The starting design is a 121-residue nanobody that sits with all three CDR loops against a bacterial polymerase nucleotidyl transferase domain-containing protein.

Target, possibly one domain of the full protein: MKHLNQQAIDQLVQTIVQEVDPETVILFGYHARGDARPDSDVDVMVIEQEPFSAQRSRRAEFSRLSAALREFPSALDILLYSCEEFDYWKDSPNHVVGRAQREGKVLHVRH

Starting binder: QVQLVESGGGLVQAGGSLRLSCAASGYTDSIDAYGWFRQAPGKEREGVAAMMTYNGRTLYADSVKGRFTISRDKGKNTVYLQMDSLKPEDTATYYCAADSSPGYWDDPEHWGQGTQVTVSS

Co-folded model of the target and the binder:
């Protein structure tokens, strides 16, 4: 269970969609580039329409997603961004959003 | 890589003011948020103020709200903490911090060395 397969990816995406109904889910990092080791973290960016605020806590949503994905067979690194934040950083050479835009594999787009 | 260097700490009487500065260098265009933490003797380190890079929105601890103001000079890559109406309980080591991952702000990746603020009665 240390190698990421398509069935695990499909279940990951399905769980994220059920929990937060995101605009986009992007796989990035070593797994997106195809040079991952079996023990590499799975890096996932979840992009949501509504901005985060005091009333819409990023930390609370991260905790809920982490709990829902507790049984995922690899270590997950989940990054949550709003569409506004993604649009702000997407062309940055040094920001993680910019790297995800350039290197990432889109796993889901809301219809 | 990001480096943070604080300055401006010192001894001040209650009711007084201080302005802390934090000079940021390196890949600062990768930083989602800047802010200030403090740690008093015998207490846990606590967040004081934060500012999101993308929209400038600020967040303050209840204990400093209305007295402290975080600001940023983008051209100088410098973050400030203006501290007014200081109280003895504000005595602490103050740390500048920067977070290059989204919005959790409970474990920033980059830290300065700290500057001492002492507020006397």
């Amino acid at each position: 269970m240390k190698h990421l397969n398509q069935q695990a990816i499909d279940q990951l995406v399905q769980t994220i969609v059920q929990e937060v109904d995101p605009e986009t889910v992007i796989l990035f990092g070593y797994h997106a580039r195809g040079d991952a080791r079996p023990d590499s973290d799975v890096d996932v960016m979840v992009i949501e329409q509504e901005p985060f605020s005091a009333q819409r806590s990023r930390r609370a949503e991260f905790s809920r997603l982490s709990a829902a994905l507790r049984e995922f067979p690899s270590a997950l690194d989940i990054l949550l961004y709003s569409c506004e934040e993604f649009d702000y950083w997407k062309d940055s050479p040094n920001h993680v959003v910019g790297r995800a835009q350039r290197e990432g594999k889109v796993l889901h787009v809301r219809h | 890589q990001v480096q943070l260097v604080e300055s401006g700490g010192g001894l001040v009487q209650a009711g007084g003011s201080l302005r802390l500065s934090c000079a940021a260098s390196g890949y600062t265009d990768s930083i989602d948020a800047y802010g200030w933490f403090r740690q008093a003797p015998g207490k846990e380190r606590e967040g004081v103020a934060a500012m999101m890079t993308y929209n400038g929105r600020t967040l303050y601890a209840d204990s400093v709200k209305g007295r402290f103001t975080i600001s940023r000079d983008k051209g100088k890559n410098t973050v400030y903490l203006q501290m007014d109406s200081l109280k003895p309980e504000d005595t602490a080591t103050y740390y500048c911090a920067a977070d290059s991952s989204p919005g959790y702000w409970d474990d920033p990746e980059h830290w300065g060395q700290g500057t001492q603020v002492t507020v006397s009665s």

Numbering is sequential along each chain, with no antibody scheme. In the binder's CDR1, D29 and S30 meet target N94, while D32 hydrogen-bonds to target Y81, W89 and H95. In CDR2, T53 and Y54 lie along a target helix, and R57 bonds to the backbone of target F52. In CDR3, P102 and Y104 rest around target R58, and D106 forms a salt bridge with target R59.

However plausible they seem, all structures and binding effects here are computed, not measured. Each mutant is made from the best design so far, the working design, and compared with it.

## Y54M

Do you think Y54M leaves the target bound more firmly than the starting design does? No, the prediction is far less firmly. This CDR2 tyrosine lies against E84, E85 and Y88 on the target helix, and with methionine the binder cannot be placed reliably. A flexible chain may be a poor substitute for a flat ring with a polar tip.

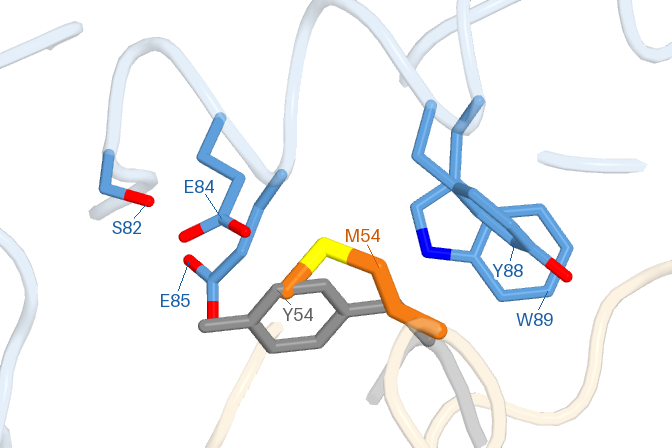
Y54M near target E84, E85 and Y88, with the old side chain gray, the new one orange and target residues blue. These views use one predicted model apiece and draw its polar contacts as dashes; the discussion ignores those that don't recur across predictions.

## D32L

Is D32L an upgrade? No, it is a large predicted downgrade, with no dependable binding position. The CDR1 aspartate hydrogen-bonds to target Y81, W89 and H95, aromatic residues that each have a polar edge. Leucine is similarly branched, but its side chain cannot accept hydrogen bonds, which probably explains the loss.

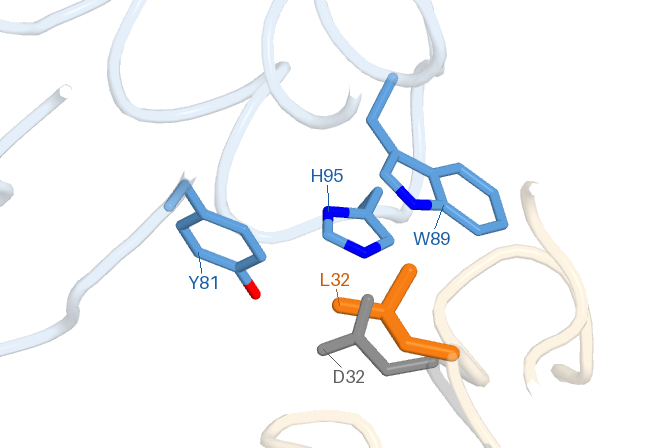
D32L laid onto the earlier pose, beside target Y81, W89 and H95.

## Y27R

Would Y27R likely compromise the binder's hold on the target? Unlikely; the modelled hold stays about the same. In CDR1, tyrosine only grazes target N94, whereas arginine settles against it. The closer contact brings no clear benefit, suggesting a tolerant position, and the working design keeps Y27.

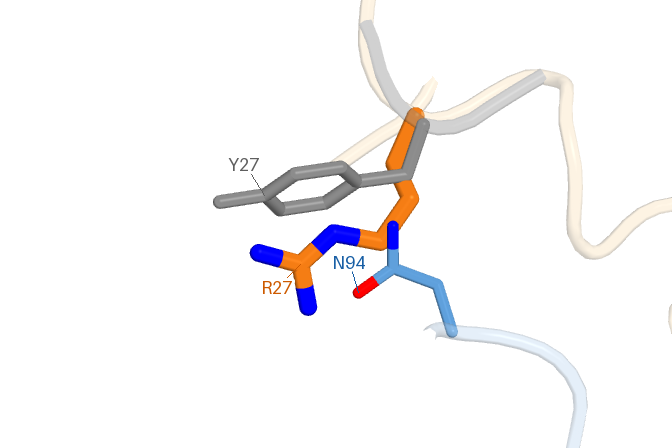
Y27R beside target N94.

## D32Y

What is your guess: does D32Y secure the target more firmly than the working design? No, computed binding is far weaker, and the binder's placement becomes uncertain. Tyrosine can hydrogen-bond, but it is neutral and much larger than aspartate. The site formed by target Y81, W89 and H95 seems to want a compact carboxylate from CDR1.

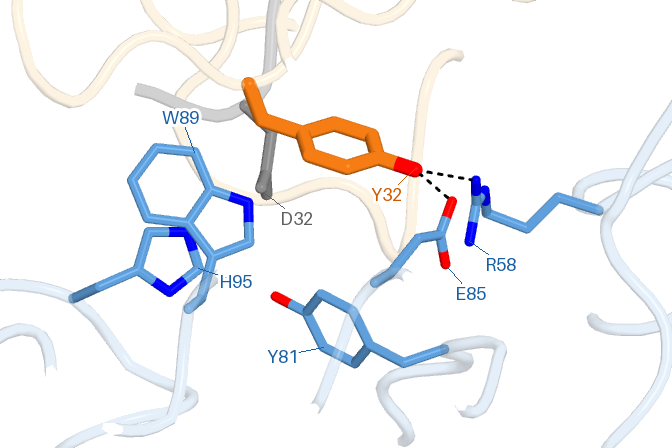
D32Y among target R58, Y81, E85, W89 and H95.

## S30G

Does S30G count as an upgrade? No, it is predicted to be a downgrade. The CDR1 serine rests against target N94, and the glycine mutant yields no trustworthy arrangement of the complex. Removing the side chain may both sacrifice that contact and loosen the loop.

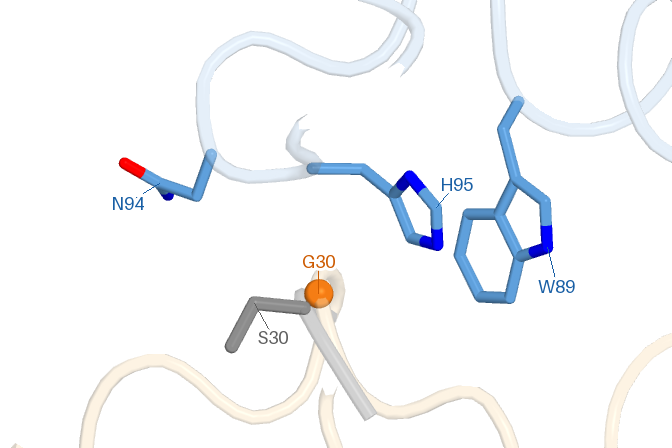
S30G near target W89, N94 and H95.

## P102I

Is P102I likely to weaken the binder's hold? Yes, a weaker hold is expected. The CDR3 proline nestles against target R58, L79 and Y81; isoleucine keeps R58 and Y81 but misses L79. Binder S30 and D32 gain packing against target H95, while binder D29 and Y104 lose theirs against target N94 and R58, respectively. Proline's ring may set a loop shape that seats the whole binder.

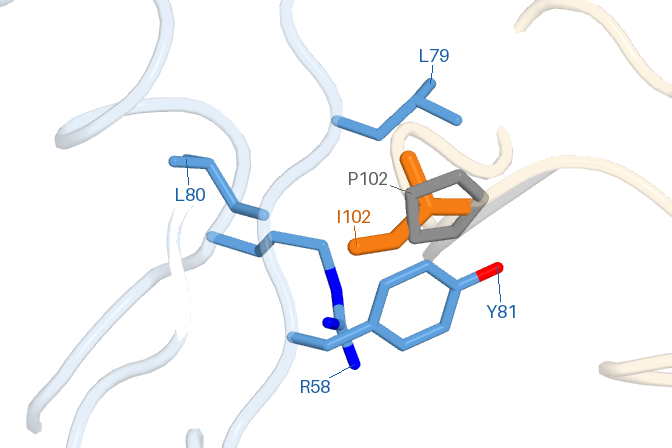
P102I beside target R58, L79, L80 and Y81.

## Y54L

Would you expect a firmer grip on the target with Y54L? No, the modelled grip is far less firm. With leucine in place of the CDR2 ring that covers target E84, E85 and Y88, no convincing binding position emerges. As with methionine, hydrophobicity alone appears insufficient for this partly charged, partly aromatic surface.

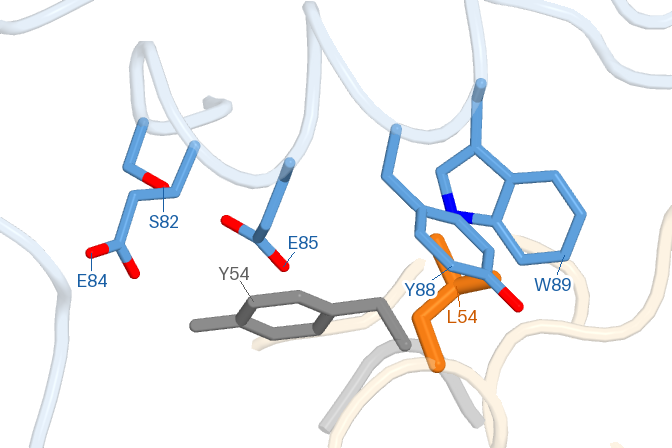
Y54L laid onto the earlier pose, near target E84, E85 and Y88.

## S101R

Is S101R an upgrade? Yes, a predicted upgrade, and it joins the working design. The CDR3 serine has no lasting contact with the target, but arginine reaches a target strand, forming a salt bridge with D77 and leaning on L79. Binder D29 also gains a hydrogen bond to target S92. The likely benefit is that a long, positive side chain engages a previously unused negative charge.

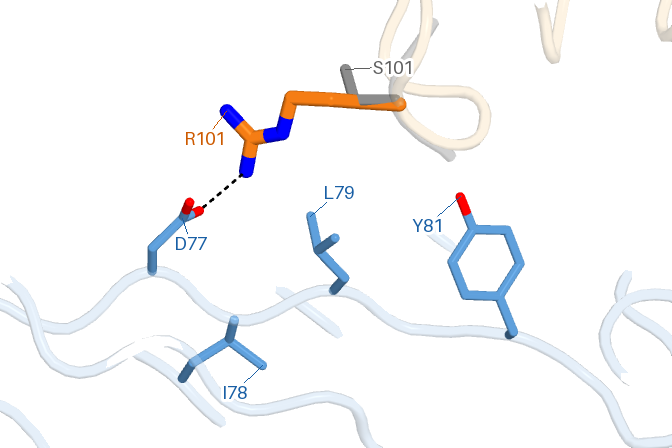
S101R beside target D77, I78, L79 and Y81.

## Y104W

Would Y104W compromise the hold? Yes, severely, according to the prediction. The CDR3 tyrosine lies against target R58, R59 and F62, whereas tryptophan finds no consistent partner. CDR1 changes too: S30 picks up target H95, but Y27 leaves target N94 and D29 loses its bonds to target S92. The larger ring system may not fit where tyrosine does.

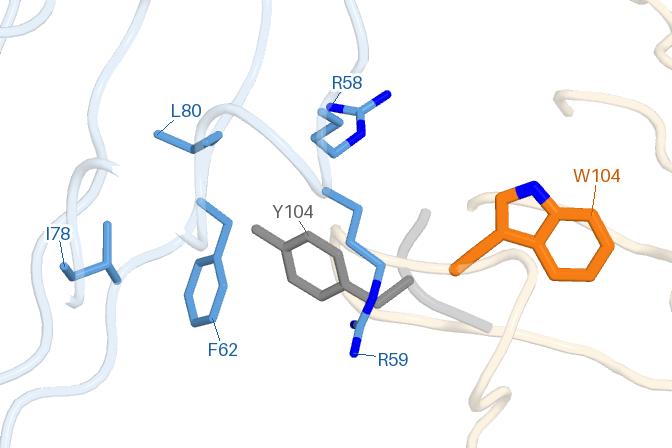
Y104W near target R58, R59 and F62.

## Y104K

I wonder whether you expect Y104K to bind the target more firmly than the working design. Does it? No, far less firmly in the computed complex. Lysine keeps target F62 and forms a salt bridge with target D77, but gives up target R58 and R59. Binder D29 loses its hydrogen bonds to target S92 and N94, though binder S30 gains target H95. A new charge pair apparently cannot replace tyrosine's fit.

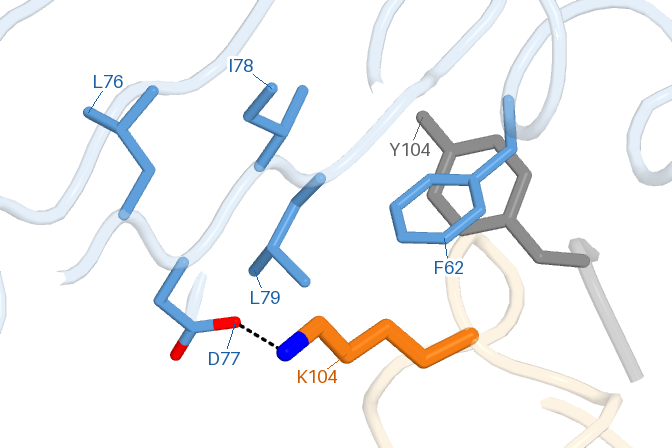
Y104K near target F62 and D77, with the old binder laid onto the new pose.

## P102A

Is P102A a step up? No, it is a predicted step down. Alanine stays against target Y81 and bonds to target R58 through its backbone, but lacks proline's packing with R58 and L79. Binder Y54 gains contacts with target E84, and binder S30 with target H95, while binder D29 loses its bonds to target S92 and N94. As with isoleucine, a less constrained CDR3 may seat the binder differently.

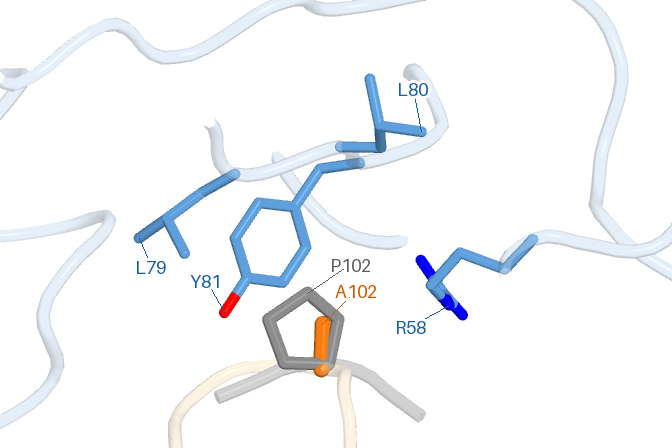
P102A beside target R58, L79, L80 and Y81.

## S30Y

Might S30Y loosen the binder's hold? Yes, the predicted hold is much looser, with no reliable placement of the binder. A bulky ring may crowd the spot where the CDR1 serine meets target N94. Since glycine also fares poorly, this position seems to favor a small side chain over either a large one or none.

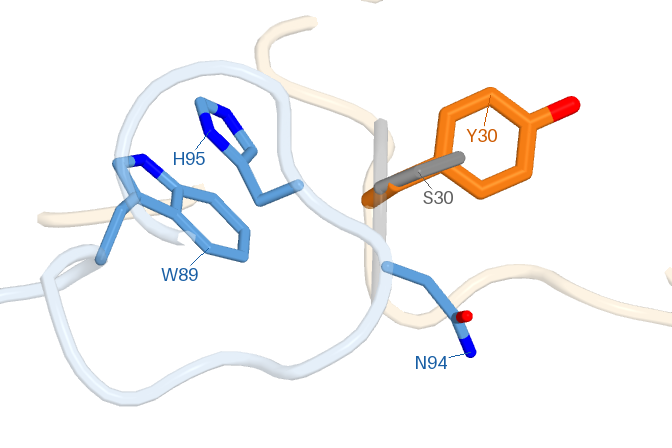
S30Y near target W89, N94 and H95.

## M52D

In your view, does M52D leave the target more firmly bound? No, it is modelled as bound about as firmly. The CDR2 methionine merely brushes target R58 and E85, and aspartate makes no persistent contact, so there may be little to lose. The binder adopts a different pose without a clear advantage, and the working design keeps M52.

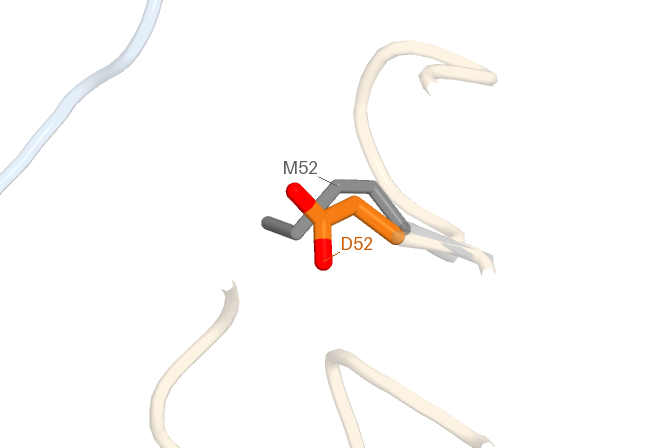
M52D with the old binder laid onto the new pose and no target residue close enough to draw.

## T53V

Does T53V amount to an upgrade? Yes, it is a computed upgrade, carried forward alongside S101R. Both side chains at this CDR2 position rest on target W89. Valine keeps threonine's branched shape but trades its hydroxyl for a methyl group, which plausibly suits the largely nonpolar indole ring better.

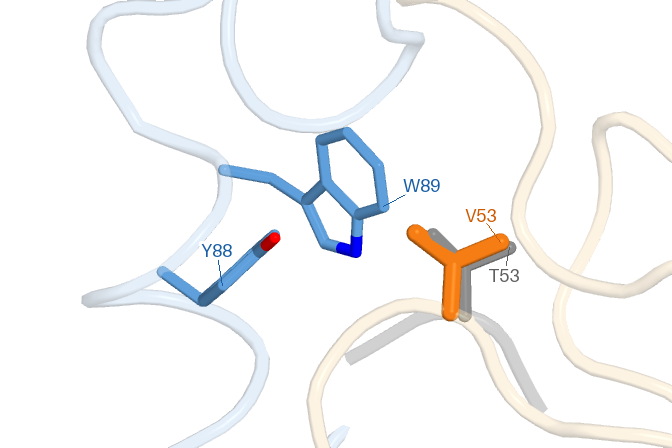
T53V beside target Y88 and W89.

## P102L

Would P102L likely compromise the hold? Yes, it is expected to weaken. In the current working design, this CDR3 proline touches target R58, L79, L80 and Y81, and leucine maintains none of those contacts. With isoleucine and alanine also falling short, proline's particular shape seems to matter more than hydrophobic bulk.

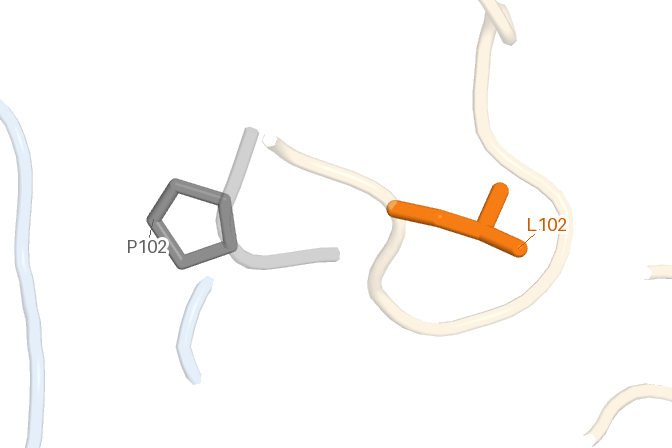
P102L with the old binder laid onto the new pose and no target residue within drawing range.

## Y54R

What do you make of Y54R: is the target held more firmly? No, predicted binding is far weaker. Arginine might seem a natural partner for target E84 and E85, yet the mutant has no well-defined position on the target. Like methionine and leucine, it lacks the aromatic ring that CDR2 probably needs against those glutamates and target Y88.

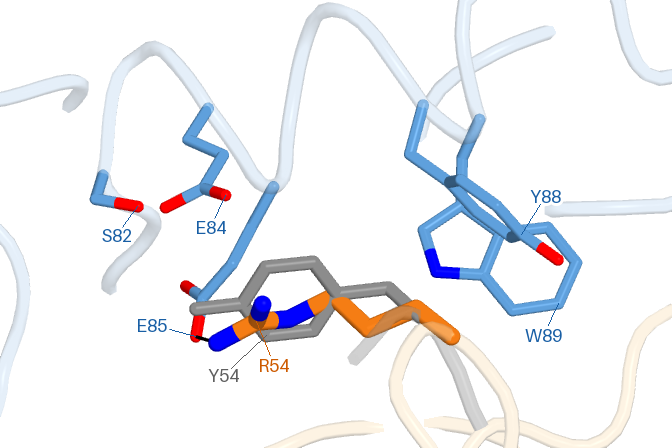
Y54R near target E84, E85 and Y88.

## W105L

Is W105L an upgrade? Yes, the prediction improves, and the working design takes it on. Neither residue at this CDR3 position makes sustained contact with the target. Elsewhere, binder D29 gains a hydrogen bond to the backbone of target N94, and binder D32 gains packing with target H95 but loses its bond to target W89. Binder Y104 also parts from target R59. These mixed changes do not explain the gain, which may arise indirectly through loop shape.

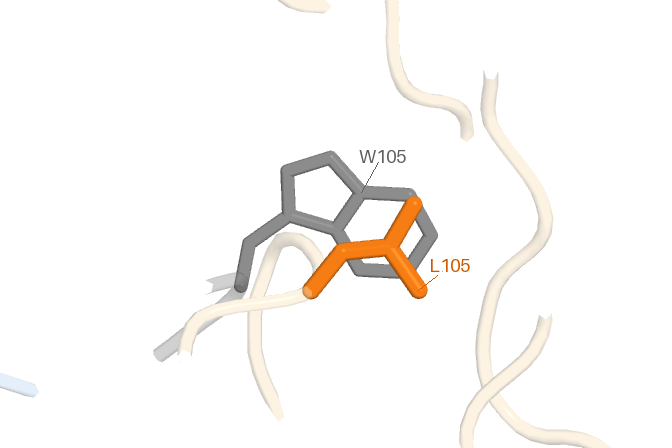
W105L, with no target residue close enough to draw.

## P102Y

Is P102Y likely to undermine the hold? Yes, the modelled hold suffers greatly. Proline sits against target R58 and Y81, whereas tyrosine hydrogen-bonds to target D77 and touches target L79. Binder D29 loses its bond to the backbone of target N94, and binder D32 its packing with target H95. Once again, new contacts seem unable to make up for proline's fit in CDR3.

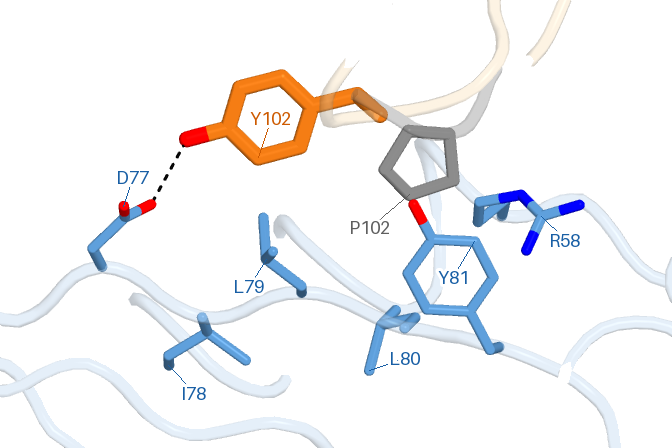
P102Y among target R58, D77, L79 and Y81.

## What the target wants

The best design overall carries T53V, S101R and W105L. It is predicted to bind far better than the starting design, with a confidently modelled interface.

Final binder: QVQLVESGGGLVQAGGSLRLSCAASGYTDSIDAYGWFRQAPGKEREGVAAMMVYNGRTLYADSVKGRFTISRDKGKNTVYLQMDSLKPEDTATYYCAADSRPGYLDDPEHWGQGTQVTVSS

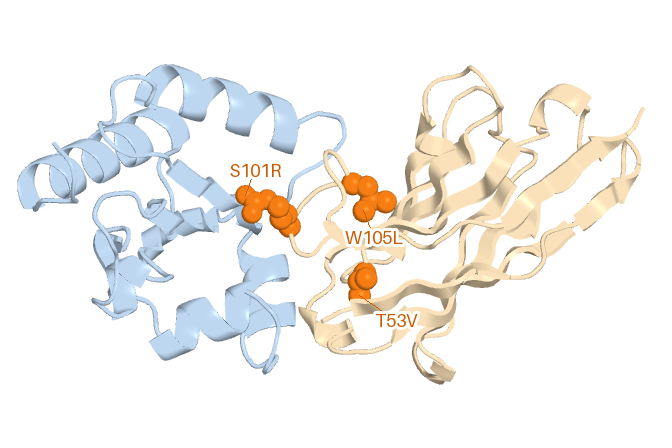
The final complex, with the target pale blue, the binder pale orange and the side chains changed by T53V, S101R and W105L as orange spheres.

The predictions favor small, polar side chains at the heart of CDR1: D32 bonding to target Y81 and H95, D29 bonding to target S92 and N94, and S30 tucked against that same asparagine. In CDR2, they favor a small hydrophobic V53 on target W89 and an aromatic Y54 across target E84, E85 and Y88, with a hydrogen bond to E84.

In CDR3, they favor a long, positive R101 opposite target D77 and a rigid P102 against target R58 and Y81. Binder D106 pairs with target R59, though, like D29, it is never varied. Leucine is preferred to tryptophan at binder position 105, and tyrosine to tryptophan or lysine at 104, even though Y104 is not among the final design's steady contacts.

They argue against replacing binder D32, Y54 or P102, and against either removing or greatly enlarging the side chain of binder S30. The predicted gains come from keeping those residues while reaching an unused charge, refining an existing contact and adjusting a neighboring loop residue.